# Mutating a minibinder against a transglycosylase SLT domain

A loop tryptophan, next to a phenylalanine, was the most distinctive residue of this site on a transglycosylase SLT domain-containing protein from unclassified Betaproteobacteria. The site also included helices bearing more aromatic side chains and an arginine.

Target sequence: MHERPTMPTLMHANLAHWTIAAVGAALIAGSGEALAPADSDVALSCLPAGPPAAAPPENAAPLEPAQRILVEHLSRRFTIAAEATERMVQAAHRAAREVGLDPLLVLAVISIESRFNPIAESAMGAKGLMQIIPKYHRAKLDALGGEDSVLDPESNIMVGTRILQEYVHRTGTLEAGLQFYNGAFWDGSAQYAQKVLAERDRLEQVLRARGPI

Starting 70-residue minibinder: MSLLSRFYFYLTGEEHDEFLDVYVLLRDYMKKNGIEDPEKAMELAAKTDPLVQKFAKMFEEFKEDVKKKE

This is the structural model for those sequences.
Amino acid sequence: MHERPTMPTLMHANLAHWTIAAVGAALIAGSGEALAPADSDVALSCLPAGPPAAAPPENAAPLEPAQRILVEHLSRRFTIAAEATERMVQAAHRAAREVGLDPLLVLAVISIESRFNPIAESAMGAKGLMQIIPKYHRAKLDALGGEDSVLDPESNIMVGTRILQEYVHRTGTLEAGLQFYNGAFWDGSAQYAQKVLAERDRLEQVLRARGPI
Amino acid sequence: MSLLSRFYFYLTGEEHDEFLDVYVLLRDYMKKNGIEDPEKAMELAAKTDPLVQKFAKMFEEFKEDVKKKE
Repeated sequence: MHERPTMPTLMHANLAHWTIAAVGAALIAGSGEALAPADSDVALSCLPAGPPAAAPPENAAPLEPAQRILVEHLSRRFTIAAEATERMVQAAHRAAREVGLDPLLVLAVISIESRFNPIAESAMGAKGLMQIIPKYHRAKLDALGGEDSVLDPESNIMVGTRILQEYVHRTGTLEAGLQFYNGAFWDGSAQYAQKVLAERDRLEQVLRARGPI
Repeated sequence: MSLLSRFYFYLTGEEHDEFLDVYVLLRDYMKKNGIEDPEKAMELAAKTDPLVQKFAKMFEEFKEDVKKKE
């Protein structure tokens, strides 16, 4: 009996706390915390004449156990190569940490918006994993290499997550921010937000069913 | 998709940013006044709020453009 928890009349905080009670939260709580992008290996760069990116494998931080569960689930569900799914899951966690959102929320938005297709484009001009409409977000895109970066998975996730955070902040609630993100802000039943939150709950359930890893 | 949702995609970048403020105003107006129809709320709030009035006029123009394509 799953139902959408709907505490739709509730504060979003209540809904978030309710679902965050997922036991695997010990692993997820780390992800909901401050961004730790710098922790992931910045120091390994040699110092060439230009500033390189952080490096390579890249010994990028290994997947945390909860992330590994999410990768397996999403890769199977959306039929995506595991390595690409890893990069998207890690990017979603980094972006969420940077702005203080739940990483599962970011993954839920990607699921609903593009089904993890990084080159998705809509007739309305929305592009990429989080379906960003470039004309509305040029400043954020310019900070990350311009409008063309919208089809790069990590850039799209970072910008889309910053957009969502701005909307949540300016509208004052998660539900309203999500409704505005999709352009469905007049829908009194908040169908888009409910779909995203139901997807977030599904991901929490996946972690709960397979945790404690 | 409703006409109001289609109107969202009609906007320019600057209009879209302002429209987020309009959305917040209308949502609060609807809750305070017990109005469930956002088009009605826009019509009423436009009588006293210049920003809402600006967008109400734009929405009327948009609706006329949609009719012509019918």

Nothing here was measured: the structures were computed, and each effect on binding was judged from how a prediction model rated the interface. Each step mutated the template, meaning the best binder so far, and was compared with it.

## Step 1: L20Y

L20Y gave much lower predicted affinity and was dropped. The leucine, in binder helix 2, had rested against target Y167, R170 and F180. Tyrosine lost Y167, the binder shifted, and binder Y8 lost its hydrogen bonds to target Y136 and F180. The ring probably did not fit the space leucine had filled.

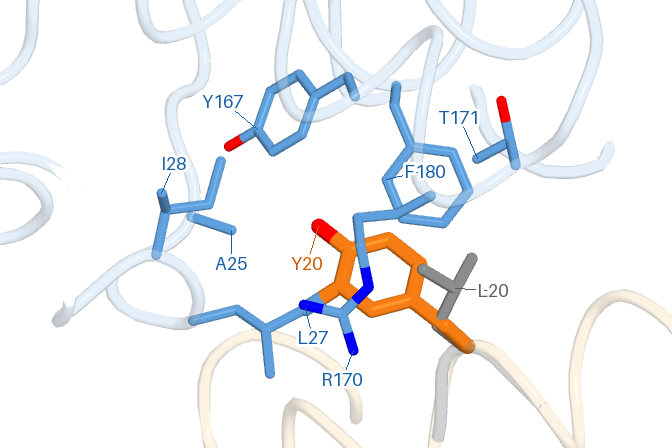
L20Y near target Y167, R170 and F180, with the old side chain overlaid in gray, the new one in orange and target residues in blue. Throughout, dashed lines are the polar contacts of just the one model drawn; the text counts only contacts that most of the models share.

## Step 2: Y23F

With Y23F, predicted affinity was lower, so tyrosine stayed. This helix 2 ring still touched target T171, A176, F180 and F185, and added W186. The contacts did not explain the loss, though the hydroxyl may have suited a partly exposed position.

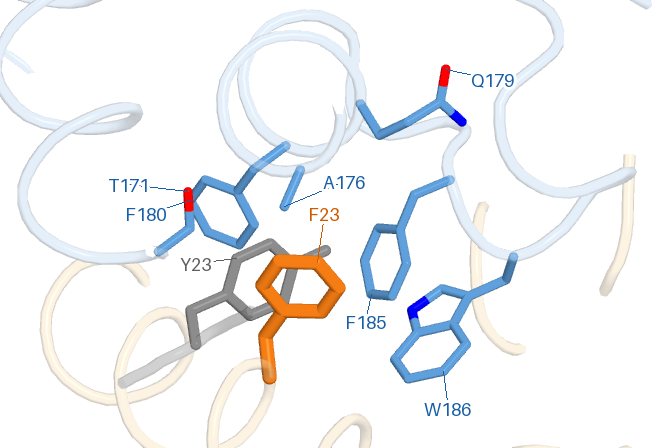
Y23F among target T171, A176, F180, F185 and W186.

## Step 3: M58L

M58L raised predicted affinity and entered the template. The methionine in helix 4 had made no consistent target contact, and leucine only grazed target R4. Elsewhere, binder M1 picked up target W18, and binder Y10 reached target R4 and L10. The benefit may have been indirect, through the binder's own packing.

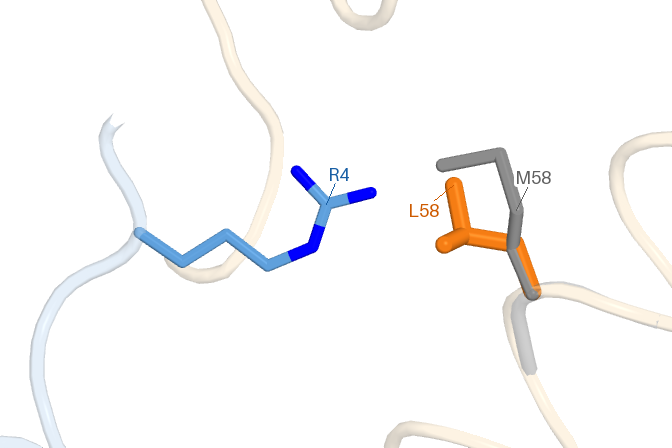
M58L beside target R4.

## Step 4: S5I

Predicted affinity fell with S5I, which was discarded. The helix 1 serine had brushed target W18 and G183, whereas isoleucine lay against W18 and F185. However, binder F9 lost its backbone hydrogen bond to target K135. A side chain branched so close to the backbone may have disturbed how the helix sat.

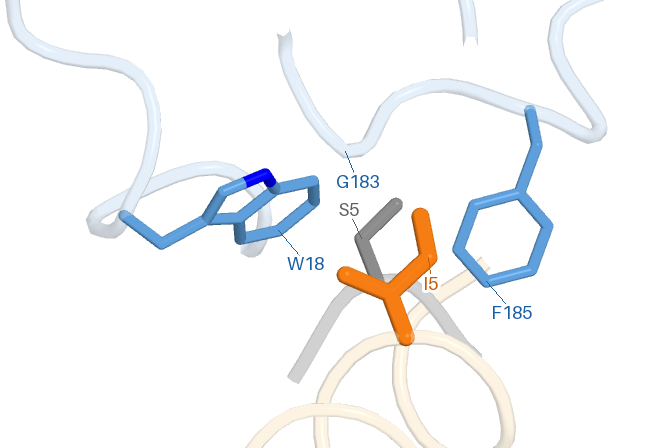
S5I with target W18, G183 and F185.

## Step 5: L4M

L4M left predicted affinity about the same, and the template kept leucine. Both side chains reached from helix 1 to target W186, suggesting that either aliphatic group could cover that part of the indole.

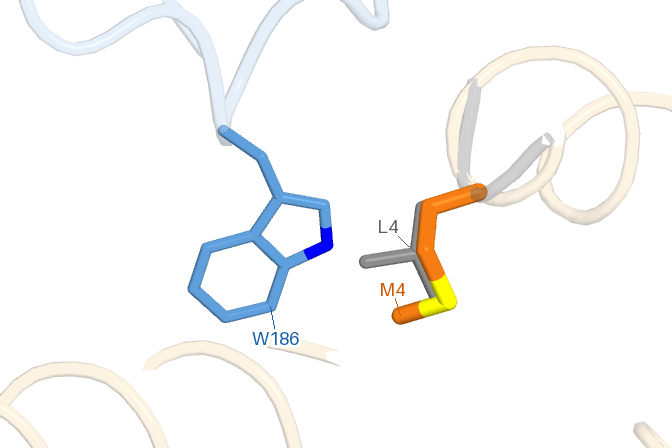
L4M next to target W186.

## Step 6: F9Y and F19L

Together, F9Y and F19L gave higher predicted affinity, and both were carried forward. In binder helix 1, Y9 retained the packing against target M124 and I133 and the backbone hydrogen bond to K135, and made another to Y136. In helix 2, L19 met target F180 and F185, as phenylalanine had. Better backbone pairing or an easier fit against the rings could have helped, but neither mutation was tested alone.

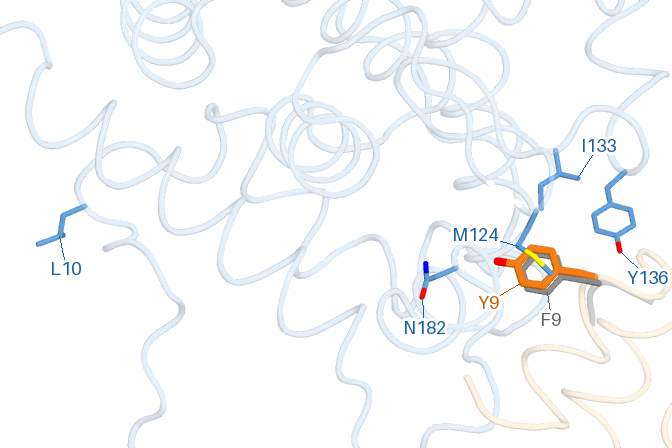
F9Y with target M124, I133 and Y136.

## Step 7: S5F

S5F made little difference to predicted affinity and was not kept. Phenylalanine leaned on target G183 and A184, which serine had only skimmed. There was apparently room for a ring, but little to gain from covering these small loop residues.

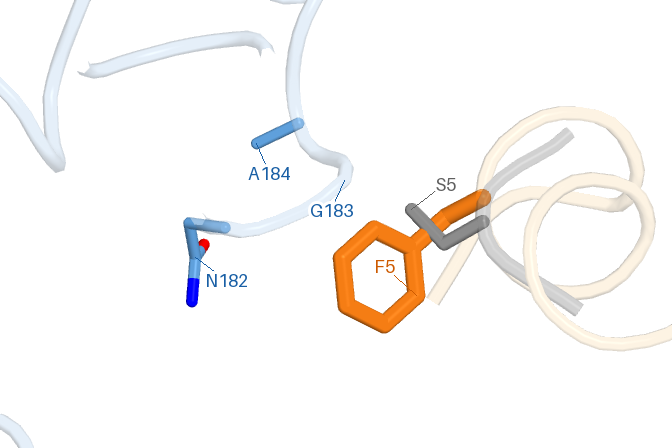
S5F alongside target N182, G183 and A184.

## Step 8: L19E

After L19E, predicted affinity was far lower, and leucine stayed. It had contacted target F180 and F185, whereas the glutamate variant could not be placed reliably. The likely cost was burying a carboxylate against nonpolar rings.

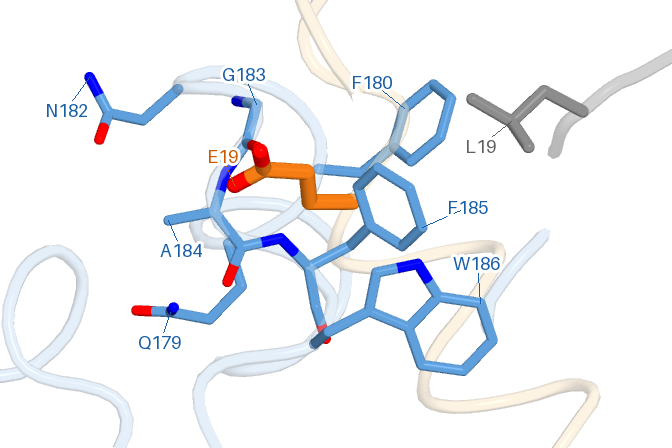
L19E superimposed on the template's pose, near target F180 and F185.

## Step 9: L19V

L19V sharply lowered predicted affinity and was rejected. Valine held on to target F180 but lost F185, and binder Y8 lost its hydrogen bond to the target F180 backbone. Hydrophobicity alone seemed insufficient: the side chain probably needed enough length to span both rings.

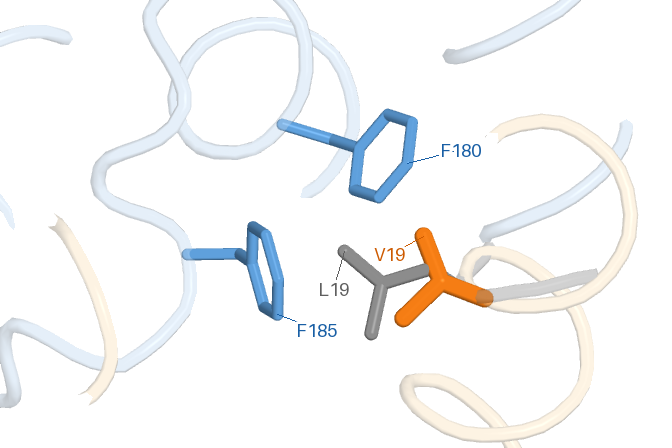
L19V with target F180 and F185.

## Step 10: G13W

Predicted affinity was essentially unchanged by G13W, so glycine remained. At this position early in helix 2, faint contact with target K135 and Y136 gave way to packing against Y136. The indole may have stayed too exposed to contribute much.

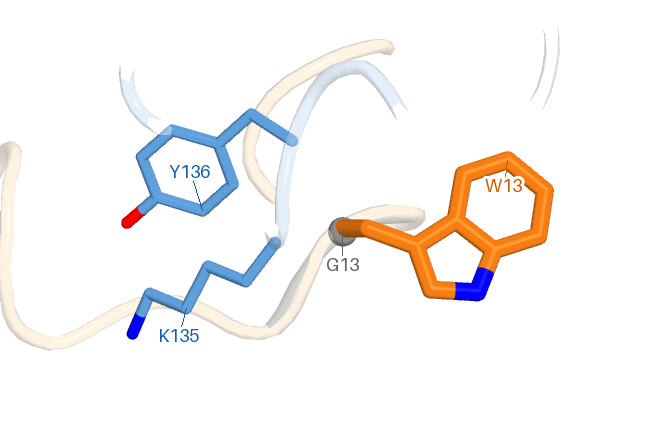
G13W beside target K135 and Y136.

## Step 11: L20K

L20K brought a large drop in predicted affinity and was set aside. Leucine had nestled among target Y167, R170 and F180, but lysine yielded no trustworthy binding arrangement. It would presumably have put a positive charge in a greasy recess, beside the like charge of target R170.

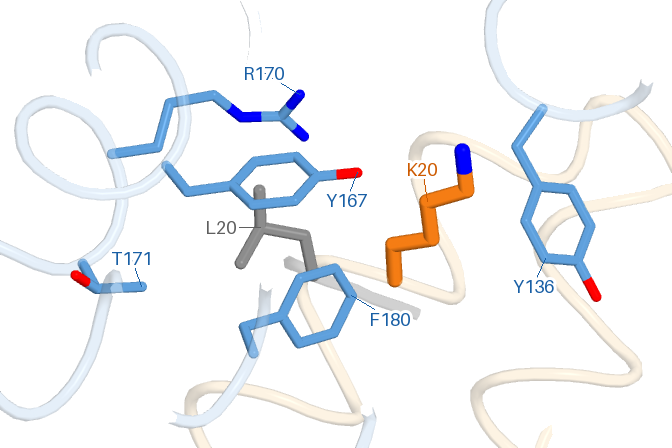
L20K overlaid on the template's pose, near target Y167, R170 and F180.

## Step 12: R27Y

The R27Y variant had lower predicted affinity and was not adopted. The helix 2 arginine had hydrogen-bonded to the backbone of target T171. Tyrosine lost that bond and only brushed target R4 as the binder moved, suggesting that arginine's long, flexible donor had helped position the helix.

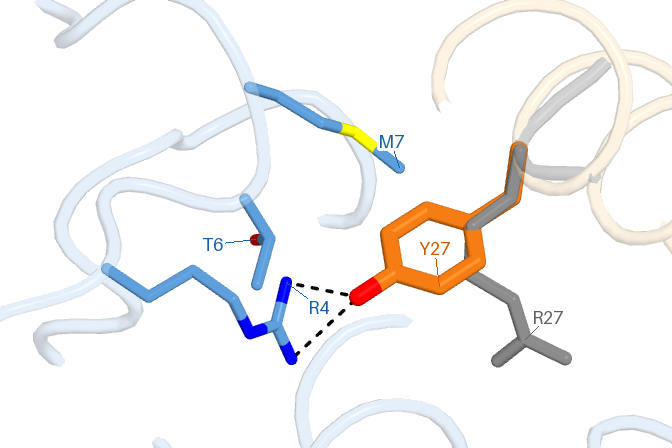
R27Y with target R4, T6 and M7.

## Step 13: L20I and Y23E

Combining L20I with Y23E made predicted affinity much lower, and the template stood. Binder L20 had contacted target Y167, R170 and F180, while binder Y23 had covered target T171, A176, F185 and W186. The variant's placement was too uncertain to read contacts from. Trading a ring for a charge on that mostly nonpolar patch was plausibly costly, though this step could not separate the mutations.

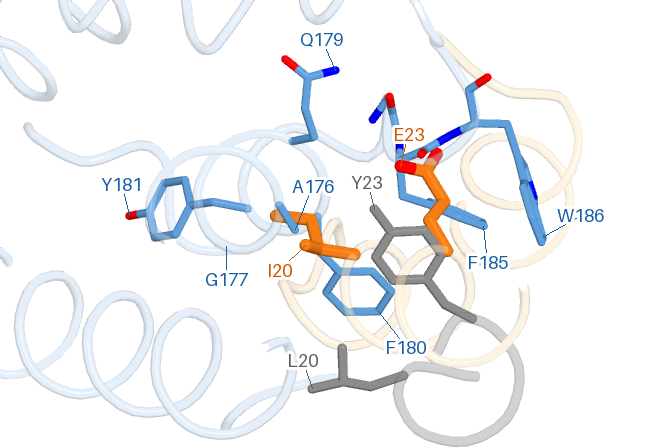
Y23E and L20I superimposed on the template's pose, with target A176, F180, F185 and W186.

## Step 14: H16L

H16L lowered predicted affinity, so histidine was retained in helix 2. Leucine preserved the packing against target Y136 and F180, but the hydrogen bond to Y167 disappeared and the binder shifted. The position seemed to need a polar group as well as bulk.

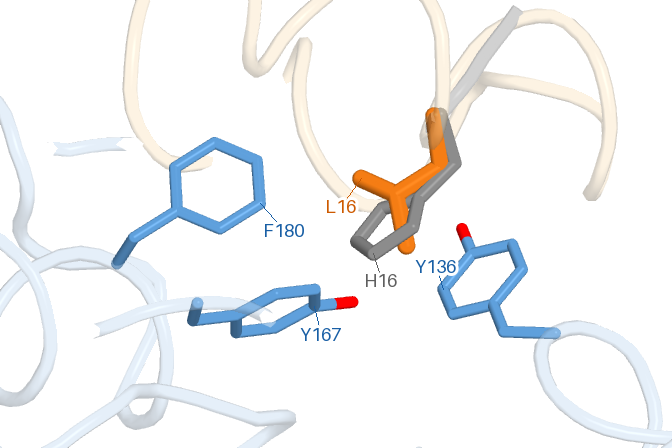
H16L among target Y136, Y167 and F180.

## Step 15: L20I

On its own, L20I gave lower predicted affinity and was dropped. Isoleucine kept leucine's contacts with target Y167, R170 and F180 and added T171, so lost contacts were not the explanation. Its branching may have suited the helix or the recess less well. The loss was milder than in step 13, implying that Y23E had added to the cost there.

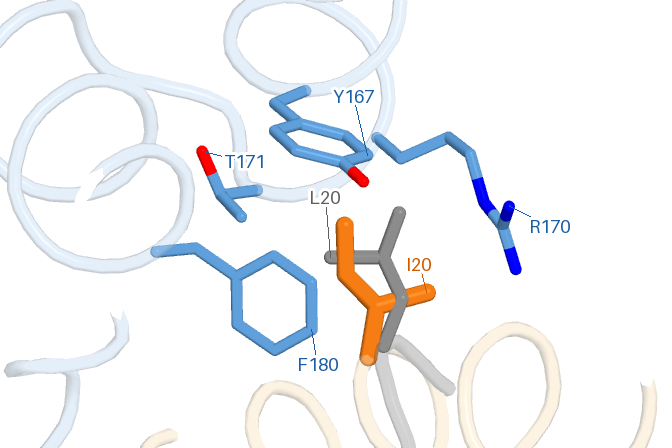
L20I with target Y167, R170, T171 and F180.

## Step 16: D17A and L26I

Predicted affinity was lower with D17A and L26I, both in helix 2, and neither was kept. Alanine gave up the aspartate's salt bridge and backbone hydrogen bond to target R170, though it also removed a like charge near target E166. Isoleucine touched target W186, as leucine had. Binder Y8 and H16 lost their hydrogen bonds to target F180 and Y167, respectively. The missing salt bridge was a plausible cause, but neither mutation was isolated.

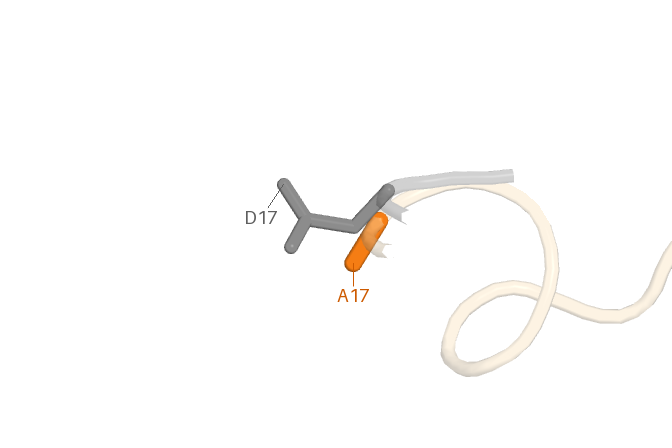
D17A, with no target residue near enough to be drawn.

## Step 17: Y8R and Y10S

Y8R plus Y10S left predicted affinity roughly level, and the template was unchanged. In binder helix 1, R8 kept the backbone hydrogen bond to target Y136 and contact with G183, but lost tyrosine's interactions with F180 and F185. Binder S10 gave up a marginal contact with target Y136. The binder moved, and its Y9 and H16 lost hydrogen bonds to target Y136 and Y167, respectively. The contacts did not explain why all this was tolerated.

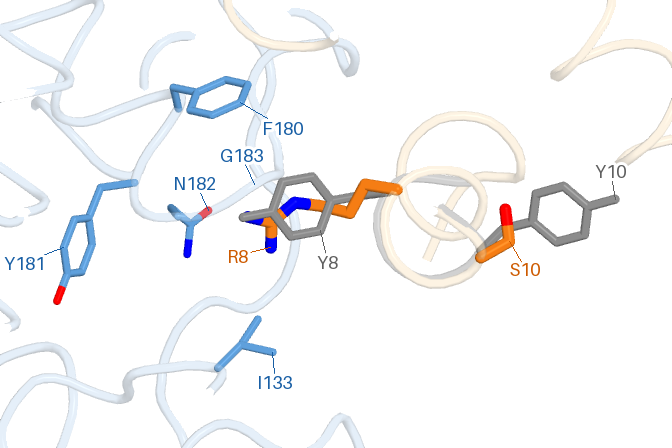
Y8R and Y10S near target I133, F180 and G183.

## Step 18: L26F

L26F sent predicted affinity far lower and was discarded. Leucine had rested on target W186, while the phenylalanine variant produced no dependable model of the complex. A rigid ring may have been too bulky to fit beside the indole.

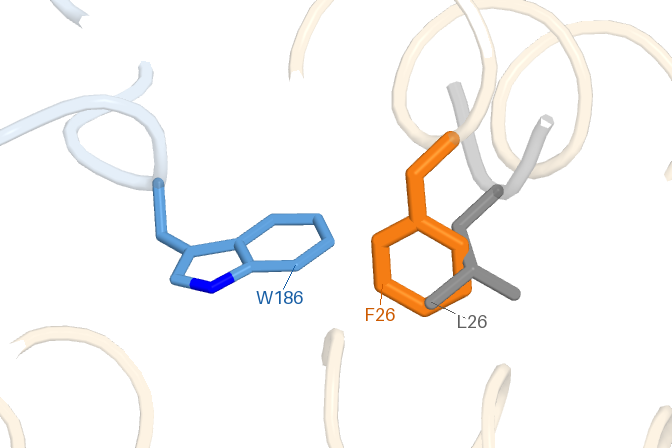
L26F overlaid on the template's pose, beside target W186.

## The final design: F9Y, F19L and M58L

The best design was the template from step 6. It carried F9Y, F19L and M58L, with higher predicted affinity than the start and a confidently modelled interface.

Final sequence: MSLLSRFYYYLTGEEHDELLDVYVLLRDYMKKNGIEDPEKAMELAAKTDPLVQKFAKLFEEFKEDVKKKE

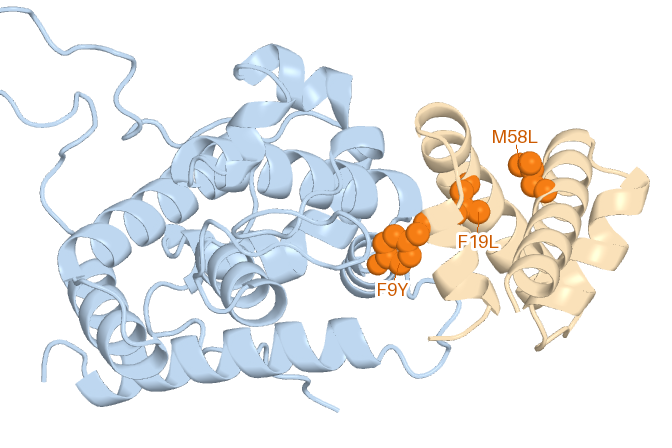
The final complex, with the target in pale blue, the binder in pale orange and the F9Y, F19L and M58L side chains as orange spheres.

## What this target wanted from a binder

The predictions favored a closely fitted hydrophobic face on binder helix 2. That meant leucine at 20 against target Y167, R170 and F180, a nonpolar residue at 19 long enough to reach target F180 and F185, tyrosine at 23, and leucine at 26 against target W186. Around this face they favored polar partners: binder H16 for target Y167, binder R27 for the target T171 backbone, and probably acids at 17 and 21 for target R170, although 21 was never varied.

Binder positions 8, 9 and 11 supplied backbone hydrogen bonds to the target K135 and Y136 stretch. Binder positions 4, 5, 8, 10 and 13 accepted some substitutions without predicted gain, while leucine was preferred to methionine at peripheral position 58.

The predictions disfavored charge at binder positions 19, 20 and probably 23, the aromatic replacements tried at 20 and 26, and beta-branched residues at 5, 19 and 20. They generally rewarded shape and preserved hydrogen bonds more than extra contact.